# Binder changes against an allophanate hydrolase C-terminal domain

The target is a bacterial allophanate hydrolase C-terminal domain-containing protein.

Target sequence: MTYQEILLAVCGAHLSGMALNHQLTGLGAELRETTTTAADYQLYALNDLAPPRPGLQRVAEGTGHAIEVEIWALSPAAFGAFVAAIPVPMAIGMNRLIDGRWVKGFVAEPIALGQAEDISRSGGWRGYCAALTHSNGEMK

Starting minibinder: SSRAARALALFNLAGQLIEEIREDDPEAADRLMALFDEATDSLSRRNYASREEMVEFMLEQFAKVRAAIEEYRRRQ

Predicted starting complex, target first:
């Protein structure tokens, strides 16, 4: 057998401890690494979607932010099942990591970004969501 | 925007609470997660006449999931 694992970068609700992480672990995916993208990205909150999702966009080198990602390992079958379930306007493209590697990962279709809130200063979706929880005062 | 932020917070909280339940009762967590996934899927299948309608529907769906979690906890 020559099957090899496929590495996938996630930056949103699939992060460990976040609400949809079970969609990875339920397919037998394993966390390999927590890191960031290169400082070449903008992160957006796609608040017109239900539920809201992060949109990751690569921008001109040196004009972006490093965004938190996790690298998960999936079998080819798990990867196919996961990708088949990805909703509009999300897609799988390539994410450049801070150490220079290119890994398959989420990107947002450009049409979704036009009026989206730029949340790059949060450094990632986990931090953005935590800040929302504190400012609302509605957590347990 | 504060209602949309509340909807996102409730989405995240529901996932967190279900994972806390899993430590003691994996079967209950699986049932609650199925409700959570059904609620999440229903959001993408609906056409919204406005952003306000979308936010209200999100709040409704995640309130139902939260109520199921609280009912489970009440019975413990």
């Amino acid at each position: 057998m020559t099957y090899q694992e496929i590495l996938l970068a996630v930056c949103g609700a699939h992060l460990s401890g976040m609400a949809l992480n079970h969609q990875l672990t339920g397919l037998g995916a394993e966390l390999r690494e927590t890191t960031t993208t290169a400082a070449d990205y903008q992160l957006y909150a796609l608040n017109d979607l239900a539920p809201p999702r992060p949109g990751l966009q690569r921008v001109a080198e040196g004009t972006g932010h490093a965004i938190e990602v996790e690298i998960w390992a999936l079998s080819p079958a798990a990867f196919g099942a996961f990708v088949a379930a990805i909703p509009v306007p999300m897609a799988i493209g390539m994410n450049r990591l801070i150490d220079g590697r290119w890994v398959k990962g989420f990107v947002a279709e450009p049409i979704a970004l036009g009026q989206a809130e730029d949340i790059s200063r949060s450094g990632g979706w986990r931090g953005y969501c935590a800040a929302l929880t504190h400012s609302n005062g509605e957590m347990k | 925007s504060s209602r949309a932020a509340r909807a996102l917070a409730l989405f995240n909280l529901a996932g967190q609470l279900i994972e806390e339940i899993r430590e003691d009762d994996p079967e209950a967590a699986d049932r609650l997660m199925a409700l959570f996934d059904e609620a999440t899927d229903s959001l993408s299948r609906r056409n919204y006449a406005s952003r306000e309608e979308m936010v209200e529907f999100m709040l409704e769906q995640f309130a139902k999931v939260r109520a199921a979690i609280e009912e489970y906890r009440r019975r413990q």

All structures and effects on binding described here are computer predictions, not measurements.

## Helix 2

Problem 1. The binder's F36 lies against the target's A19 and H22. What does F36Y do?

Solution. The variant is expected to be a much weaker binder, so the starting design remains the running best. Y36 keeps A19 but loses H22, and the binder's R6 loses its salt bridge to target E138. Tyrosine adds only a hydroxyl, which may be hard to accommodate where a nonpolar ring edge fits.

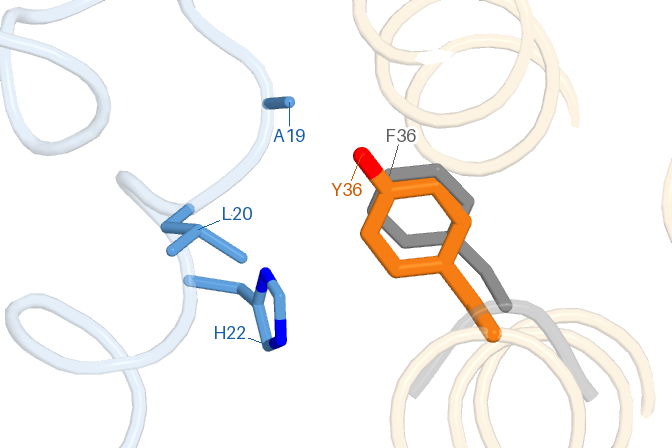
F36Y beside target A19, L20 and H22, with the old side chain gray, the new one orange and the target's residues blue. Dashes in these pictures mark polar contacts in a single prediction; the description keeps to bonds found in a majority of the models.

Problem 2. Further along the helix, binder L43 rests on target A50. How does the shorter side chain of L43V fare?

Solution. This design is expected to be a stronger binder and becomes the running best. V43 still meets A50, while a few contacts elsewhere disappear, including the salt bridge from binder R6 to target E138. Valine may fit more comfortably against this target loop, but the contacts do not explain the gain.

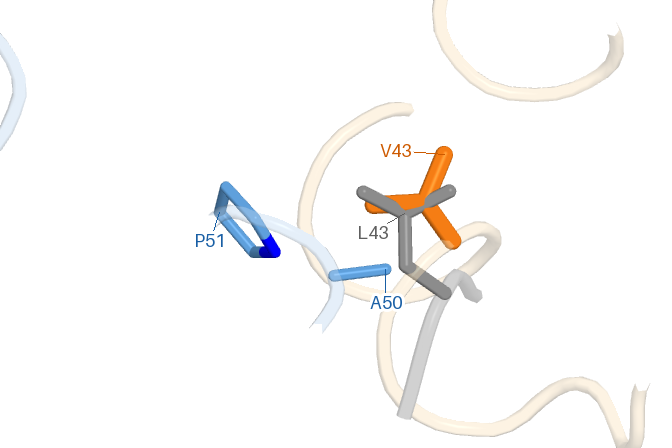
L43V near target A50 and P51.

## The start of helix 1, and helix 3

Problem 3. Binder S2, at the tip of helix 1, only grazes target N136. What follows from S2R?

Solution. The variant is expected to be about as strong a binder as the running best and is not kept. The long arginine does settle against N136, but a contact from a flexible chain end is probably worth little.

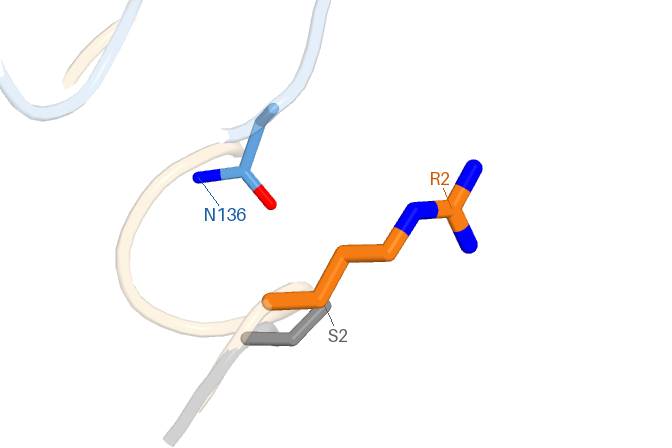
S2R beside target N136.

Problem 4. Binder S2 grazes target N136, and V55 in helix 3 has no lasting contact with the target. What about S2R+V55Q?

Solution. The pair is expected to make a weaker binder and is dropped. R2 only skims N136, and Q55 stays clear of the target. Since S2R alone is neutral, V55Q is the likelier cause, although the contacts do not show why.

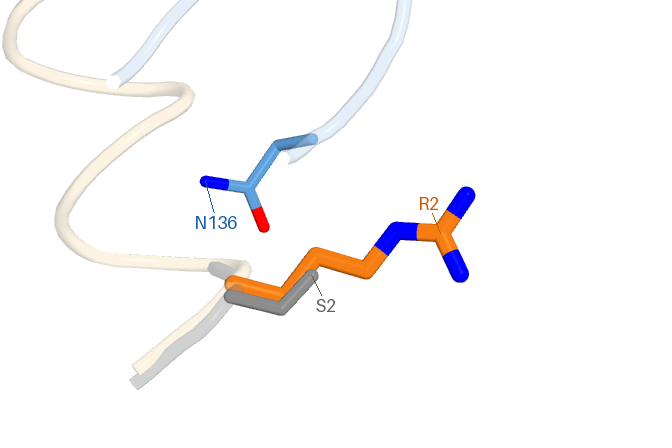
S2R, one change of this pair, near target N136.

Problem 5. Binder M58 in helix 3 covers the target's A50, P51 and P52. What happens with M58G?

Solution. A much weaker binder is expected, and the running best stands. G58 scarcely reaches A50, the binder shifts on the target, and its T40 and Y48 lose hold of target P51 and A50, respectively. The two proline rings probably need a sizeable nonpolar partner. Glycine offers none and may also loosen the helix.

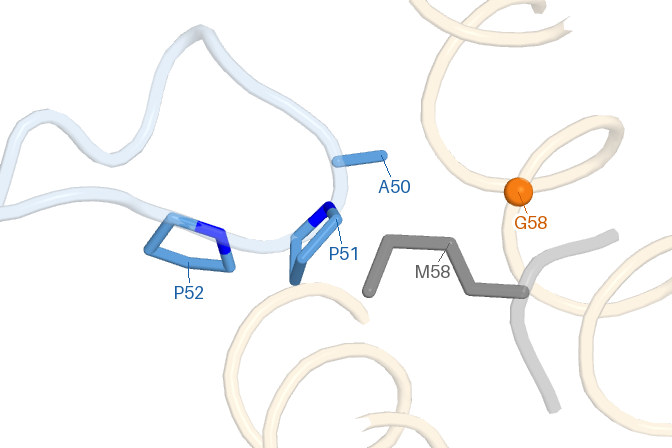
M58G opposite target A50, P51 and P52.

Problem 6. Binder A4 in helix 1 makes no consistent target contact. Does A4L make a difference?

Solution. With leucine, the design is expected to be a stronger binder, and it takes over as the running best. L4 reaches target N47, as does binder R51, and binder N12 gains a hydrogen bond to the backbone of target A19. A few other packing contacts are traded. The larger side chain plausibly fills space at the rim and helps seat helix 1.

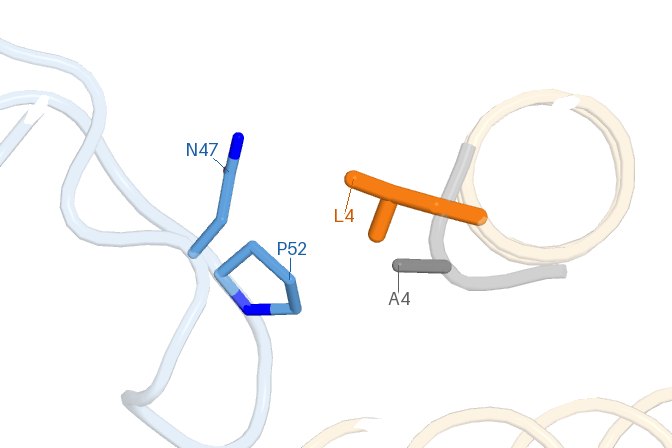
A4L near target N47 and P52.

Problem 7. Binder L4 now leans on target N47. How does L4R compare?

Solution. Arginine is expected to give a weaker binder, so leucine stays. R4 still touches N47, and some packing is gained elsewhere, but binder N12 and R51 lose their hydrogen bonds to the target backbone at A19 and N47. Reach alone seems insufficient here, and a compact nonpolar side chain may position the helix better than a flexible, charged one.

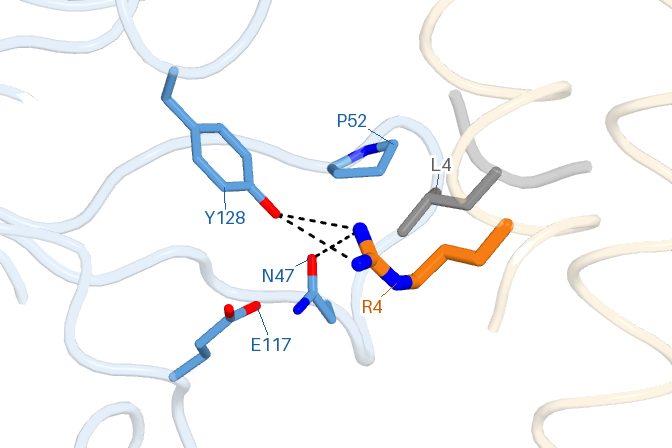
L4R among target N47, P52, E117 and Y128.

## The faces opposite the target's A19 and P51 loops

Problem 8. Binder F11 sits against target A19, L20 and P51, and G15, one helical turn on, just brushes A19. What does F11W+G15A do?

Solution. The result is expected to be a stronger binder, and both changes enter the running best. W11 keeps all three partners and adds target A13, binder A15 presses on A19, and binder T40 picks up target P51. The larger ring and added methyl probably fill the interface more closely, and alanine favors a helix more than glycine does. This step cannot divide the credit between them.

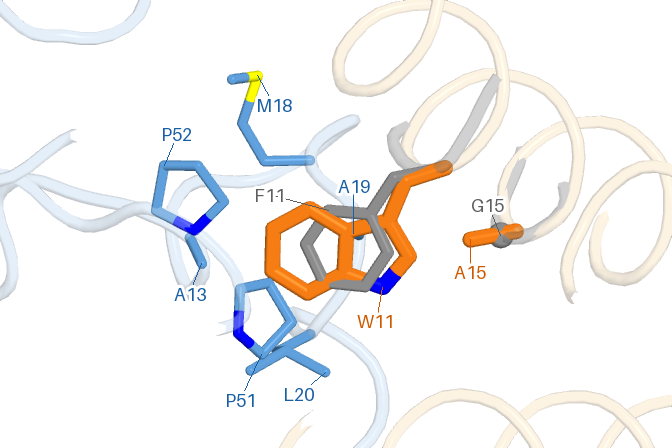
F11W and G15A with target A13, M18, A19, L20, P51 and P52.

Problem 9. Binder A15 touches target A19, while binder V43 touches target A50 and P51. What is the effect of A15G+V43F?

Solution. This combination is expected to be a weaker binder and is set aside. G15 loses A19. F43 keeps both partners, but neighboring binder S44 loses its hydrogen bond to the target's A50 backbone, and binder T40 and M58 come off P51. The missing methyl, crowding by the ring, or both could be responsible.

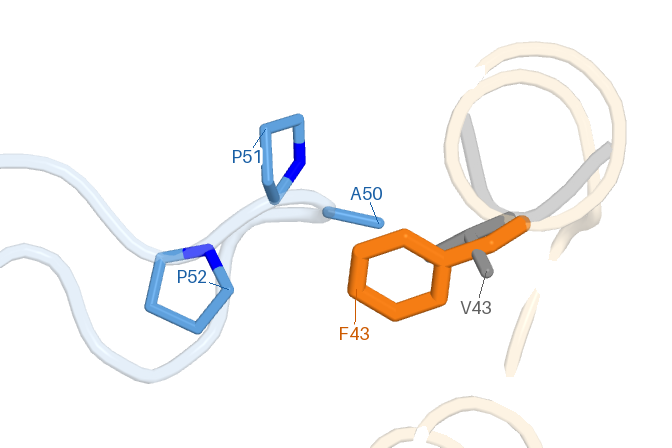
V43F beside target A50, P51 and P52.

Problem 10. Binder S44 hydrogen-bonds to the backbone of target A50, and R66 in helix 3 lightly touches target K140. How does S44F+R66F fare?

Solution. Together they are expected to make a much weaker binder, leaving the running best in place. F44 lies on A50 and P51 but cannot form the side-chain hydrogen bond, and binder T40 loses P51. F66 has no lasting target contact. Replacing a small hydrogen-bonding group with a bulky ring is the likelier problem, though neither change is tested alone.

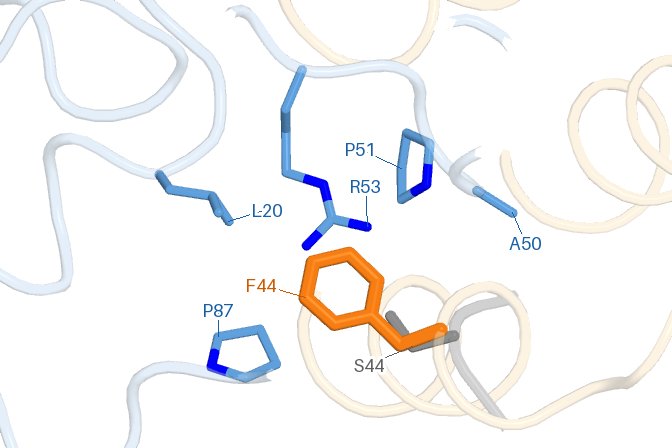
S44F near target L20, A50, P51, R53 and P87.

## Helix 1 near the target's C-terminus

Problem 11. Binder L13 makes only glancing contact with target K140. What does the negative charge of L13E bring?

Solution. The design is expected to be neither a stronger nor a weaker binder, and L13 stays. Glutamate could in principle pair with lysine, but E13 forms no steady contact. The target's terminal residue may be too mobile to hold a salt bridge.

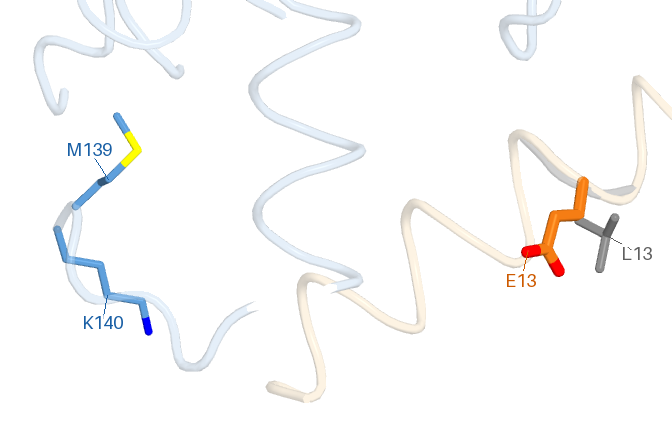
L13E near target M139 and K140.

Problem 12. Binder L10 skims target M139. What about L10E?

Solution. A binder of similar strength is expected, so the change is not adopted. E10 does not engage the target. Giving up so faint a nonpolar contact apparently costs little.

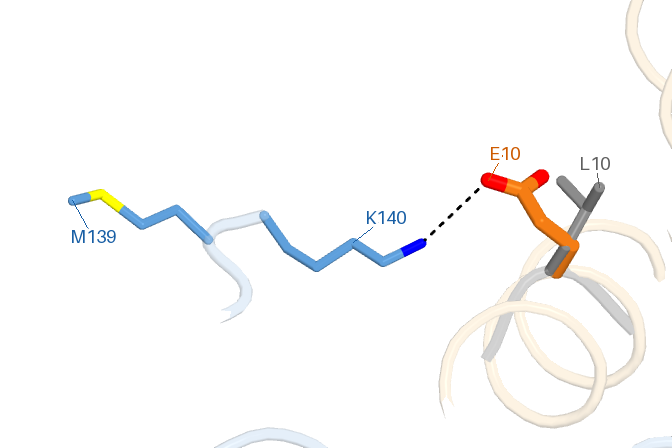
L10E near target M139 and K140.

## Helices 1 and 3, across the center and rim

Problem 13. Binder L8 nestles against target P52 and W125, and binder A15 against target A19. What follows from L8I+A15K?

Solution. This variant is expected to be a much weaker binder and is discarded. It adopts a different pose, with I8 just grazing target M139 and K15 making no stable contact. A long, charged lysine may not suit the close approach to A19, though isoleucine's different branching could also contribute.

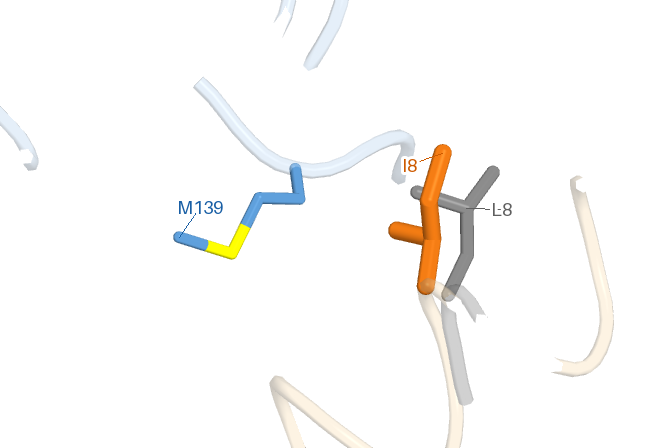
L8I near target M139, with the old binder laid onto the new pose.

Problem 14. Binder L8 touches target P52 and W125, while binder W11 spans target A13, A19, L20 and P51. How does L8I+W11F compare?

Solution. It is expected to be about as strong a binder as the running best, which is retained. I8 keeps P52 without W125, F11 keeps every partner except A13, and binder T40 and V43 lose P51. Both positions seem to tolerate a similar hydrophobic residue. That points to A15K as the main trouble in step 13 and suggests G15A matters in step 8, though the paired changes leave both inferences uncertain.

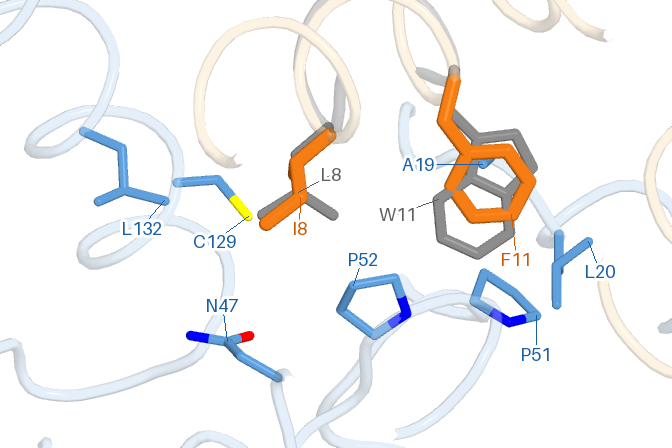
W11F and L8I with target A19, L20, N47, P51, P52, C129 and L132.

Problem 15. Binder I21 has no regular target contact, and R66 brushes target K140. What does I21V+R66Q do?

Solution. The pair is expected to leave the design an equally strong binder, more or less, and is not carried forward. Neither new residue holds on to the target, consistent with both lying outside the main interface.

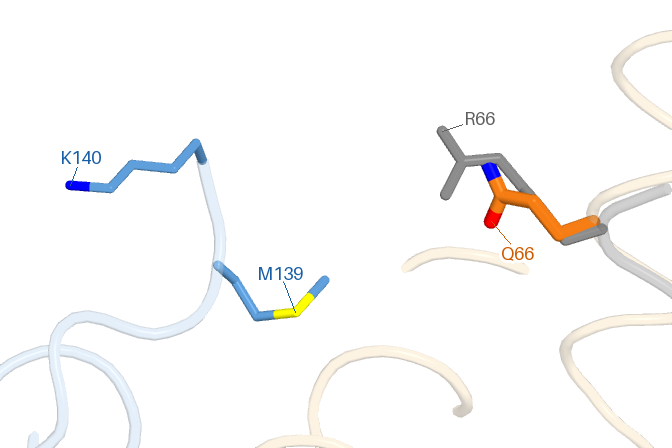
R66Q near target M139 and K140.

Problem 16. Binder M58 rests on target P51 and P52. What happens with M58F?

Solution. Phenylalanine is expected to give a comparably strong binder, and methionine stays. F58 covers the same two prolines. Set beside M58G, this suggests that the site needs nonpolar bulk and accepts either a chain or a ring.

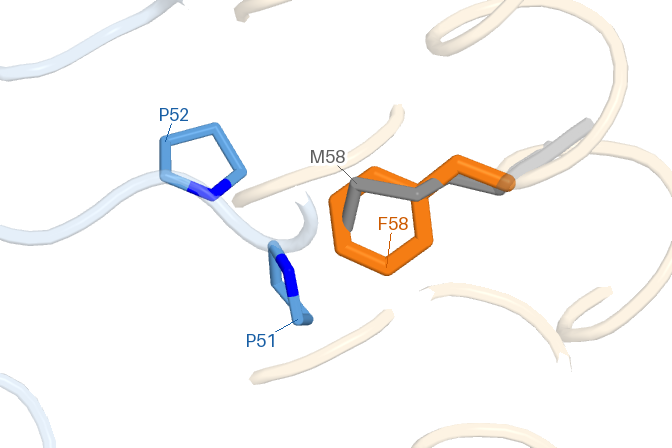
M58F against target P51 and P52.

Problem 17. Binder R66 lies just within reach of target K140. What is the effect of R66M?

Solution. The variant is expected to be no stronger or weaker a binder to speak of, and the running best is unchanged. M66 makes no persistent target contact. Neither arginine's charge nor its faint touch on K140 appears important.

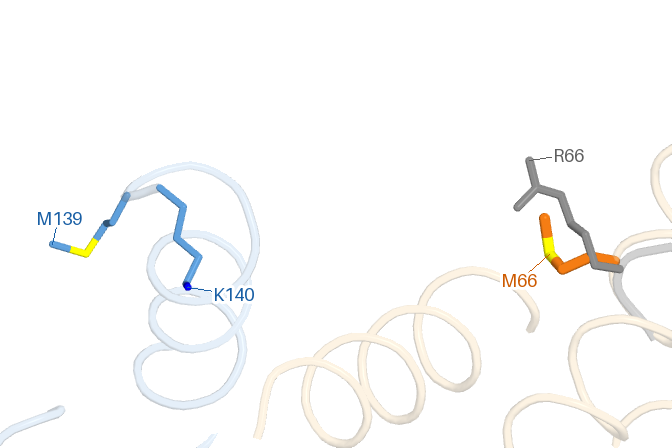
R66M near target M139 and K140.

Problem 18. Binder A15 meets target A19, and R66 grazes target K140. How does A15Y+R66N fare?

Solution. The design is expected to be a weaker binder and is not kept. Y15 spreads over target G17, M18, A19, N21 and H22 and hydrogen-bonds to N21, while N66 has no steady contact. Meanwhile, binder T40 loses P51 and S44 loses its bond to the A50 backbone. Since position 66 tolerates glutamine and methionine, tyrosine is the likelier cause, perhaps gaining local contacts at the cost of helix 2's fit.

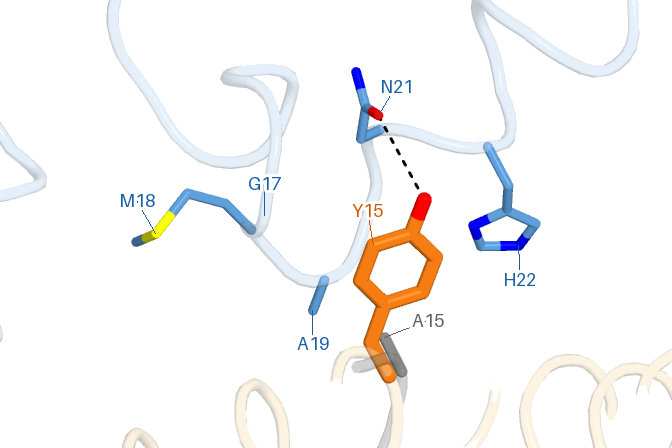
A15Y with target G17, M18, A19, N21 and H22.

## The whole interface

The best design overall comes from step 8 and carries A4L+F11W+G15A+L43V. It is expected to be a much stronger binder than the starting design, and its interface is predicted with confidence.

Final sequence: SSRLARALALWNLAAQLIEEIREDDPEAADRLMALFDEATDSVSRRNYASREEMVEFMLEQFAKVRAAIEEYRRRQ

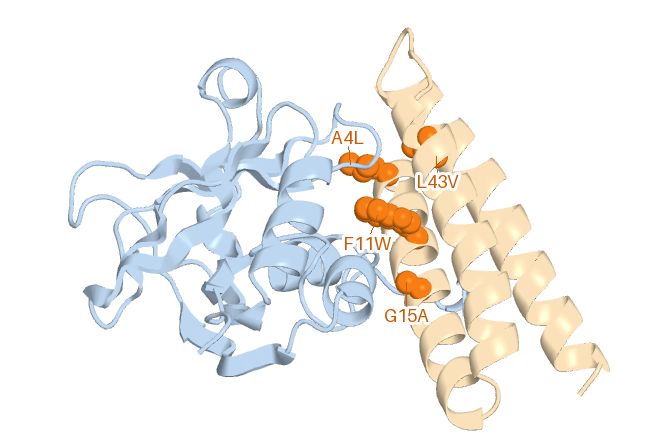
The final complex, with the target pale blue, the binder pale orange and the side chains that differ from the start as orange spheres.

The predictions favor close, mostly nonpolar packing on two target patches, A19 to H22 and N47 to P52. Binder position 11 bridges them with an aromatic ring, tryptophan or apparently phenylalanine. On the first patch, phenylalanine is preferred at binder position 36, and small alanine looks best at 15. On the second, the predictions favor leucine at binder position 4, leucine or perhaps isoleucine at 8, compact valine at 43, and methionine or phenylalanine at 58.

Polar binder residues complete the modelled interface. N12, Q16 and S44 hydrogen-bond to the target backbone, D37 bonds to target H22, and R51 pairs with target D48. Of these, only S44 is probed, and only in a paired change.

The predictions argue against tyrosine at binder position 36, glycine at 58 and arginine at 4. Less certainly, they disfavor large side chains at 15, 43 and 44, and glutamine at 55. Changes at binder positions 2, 10, 13 and 66, near the target's C-terminal tail, offer no predicted gain.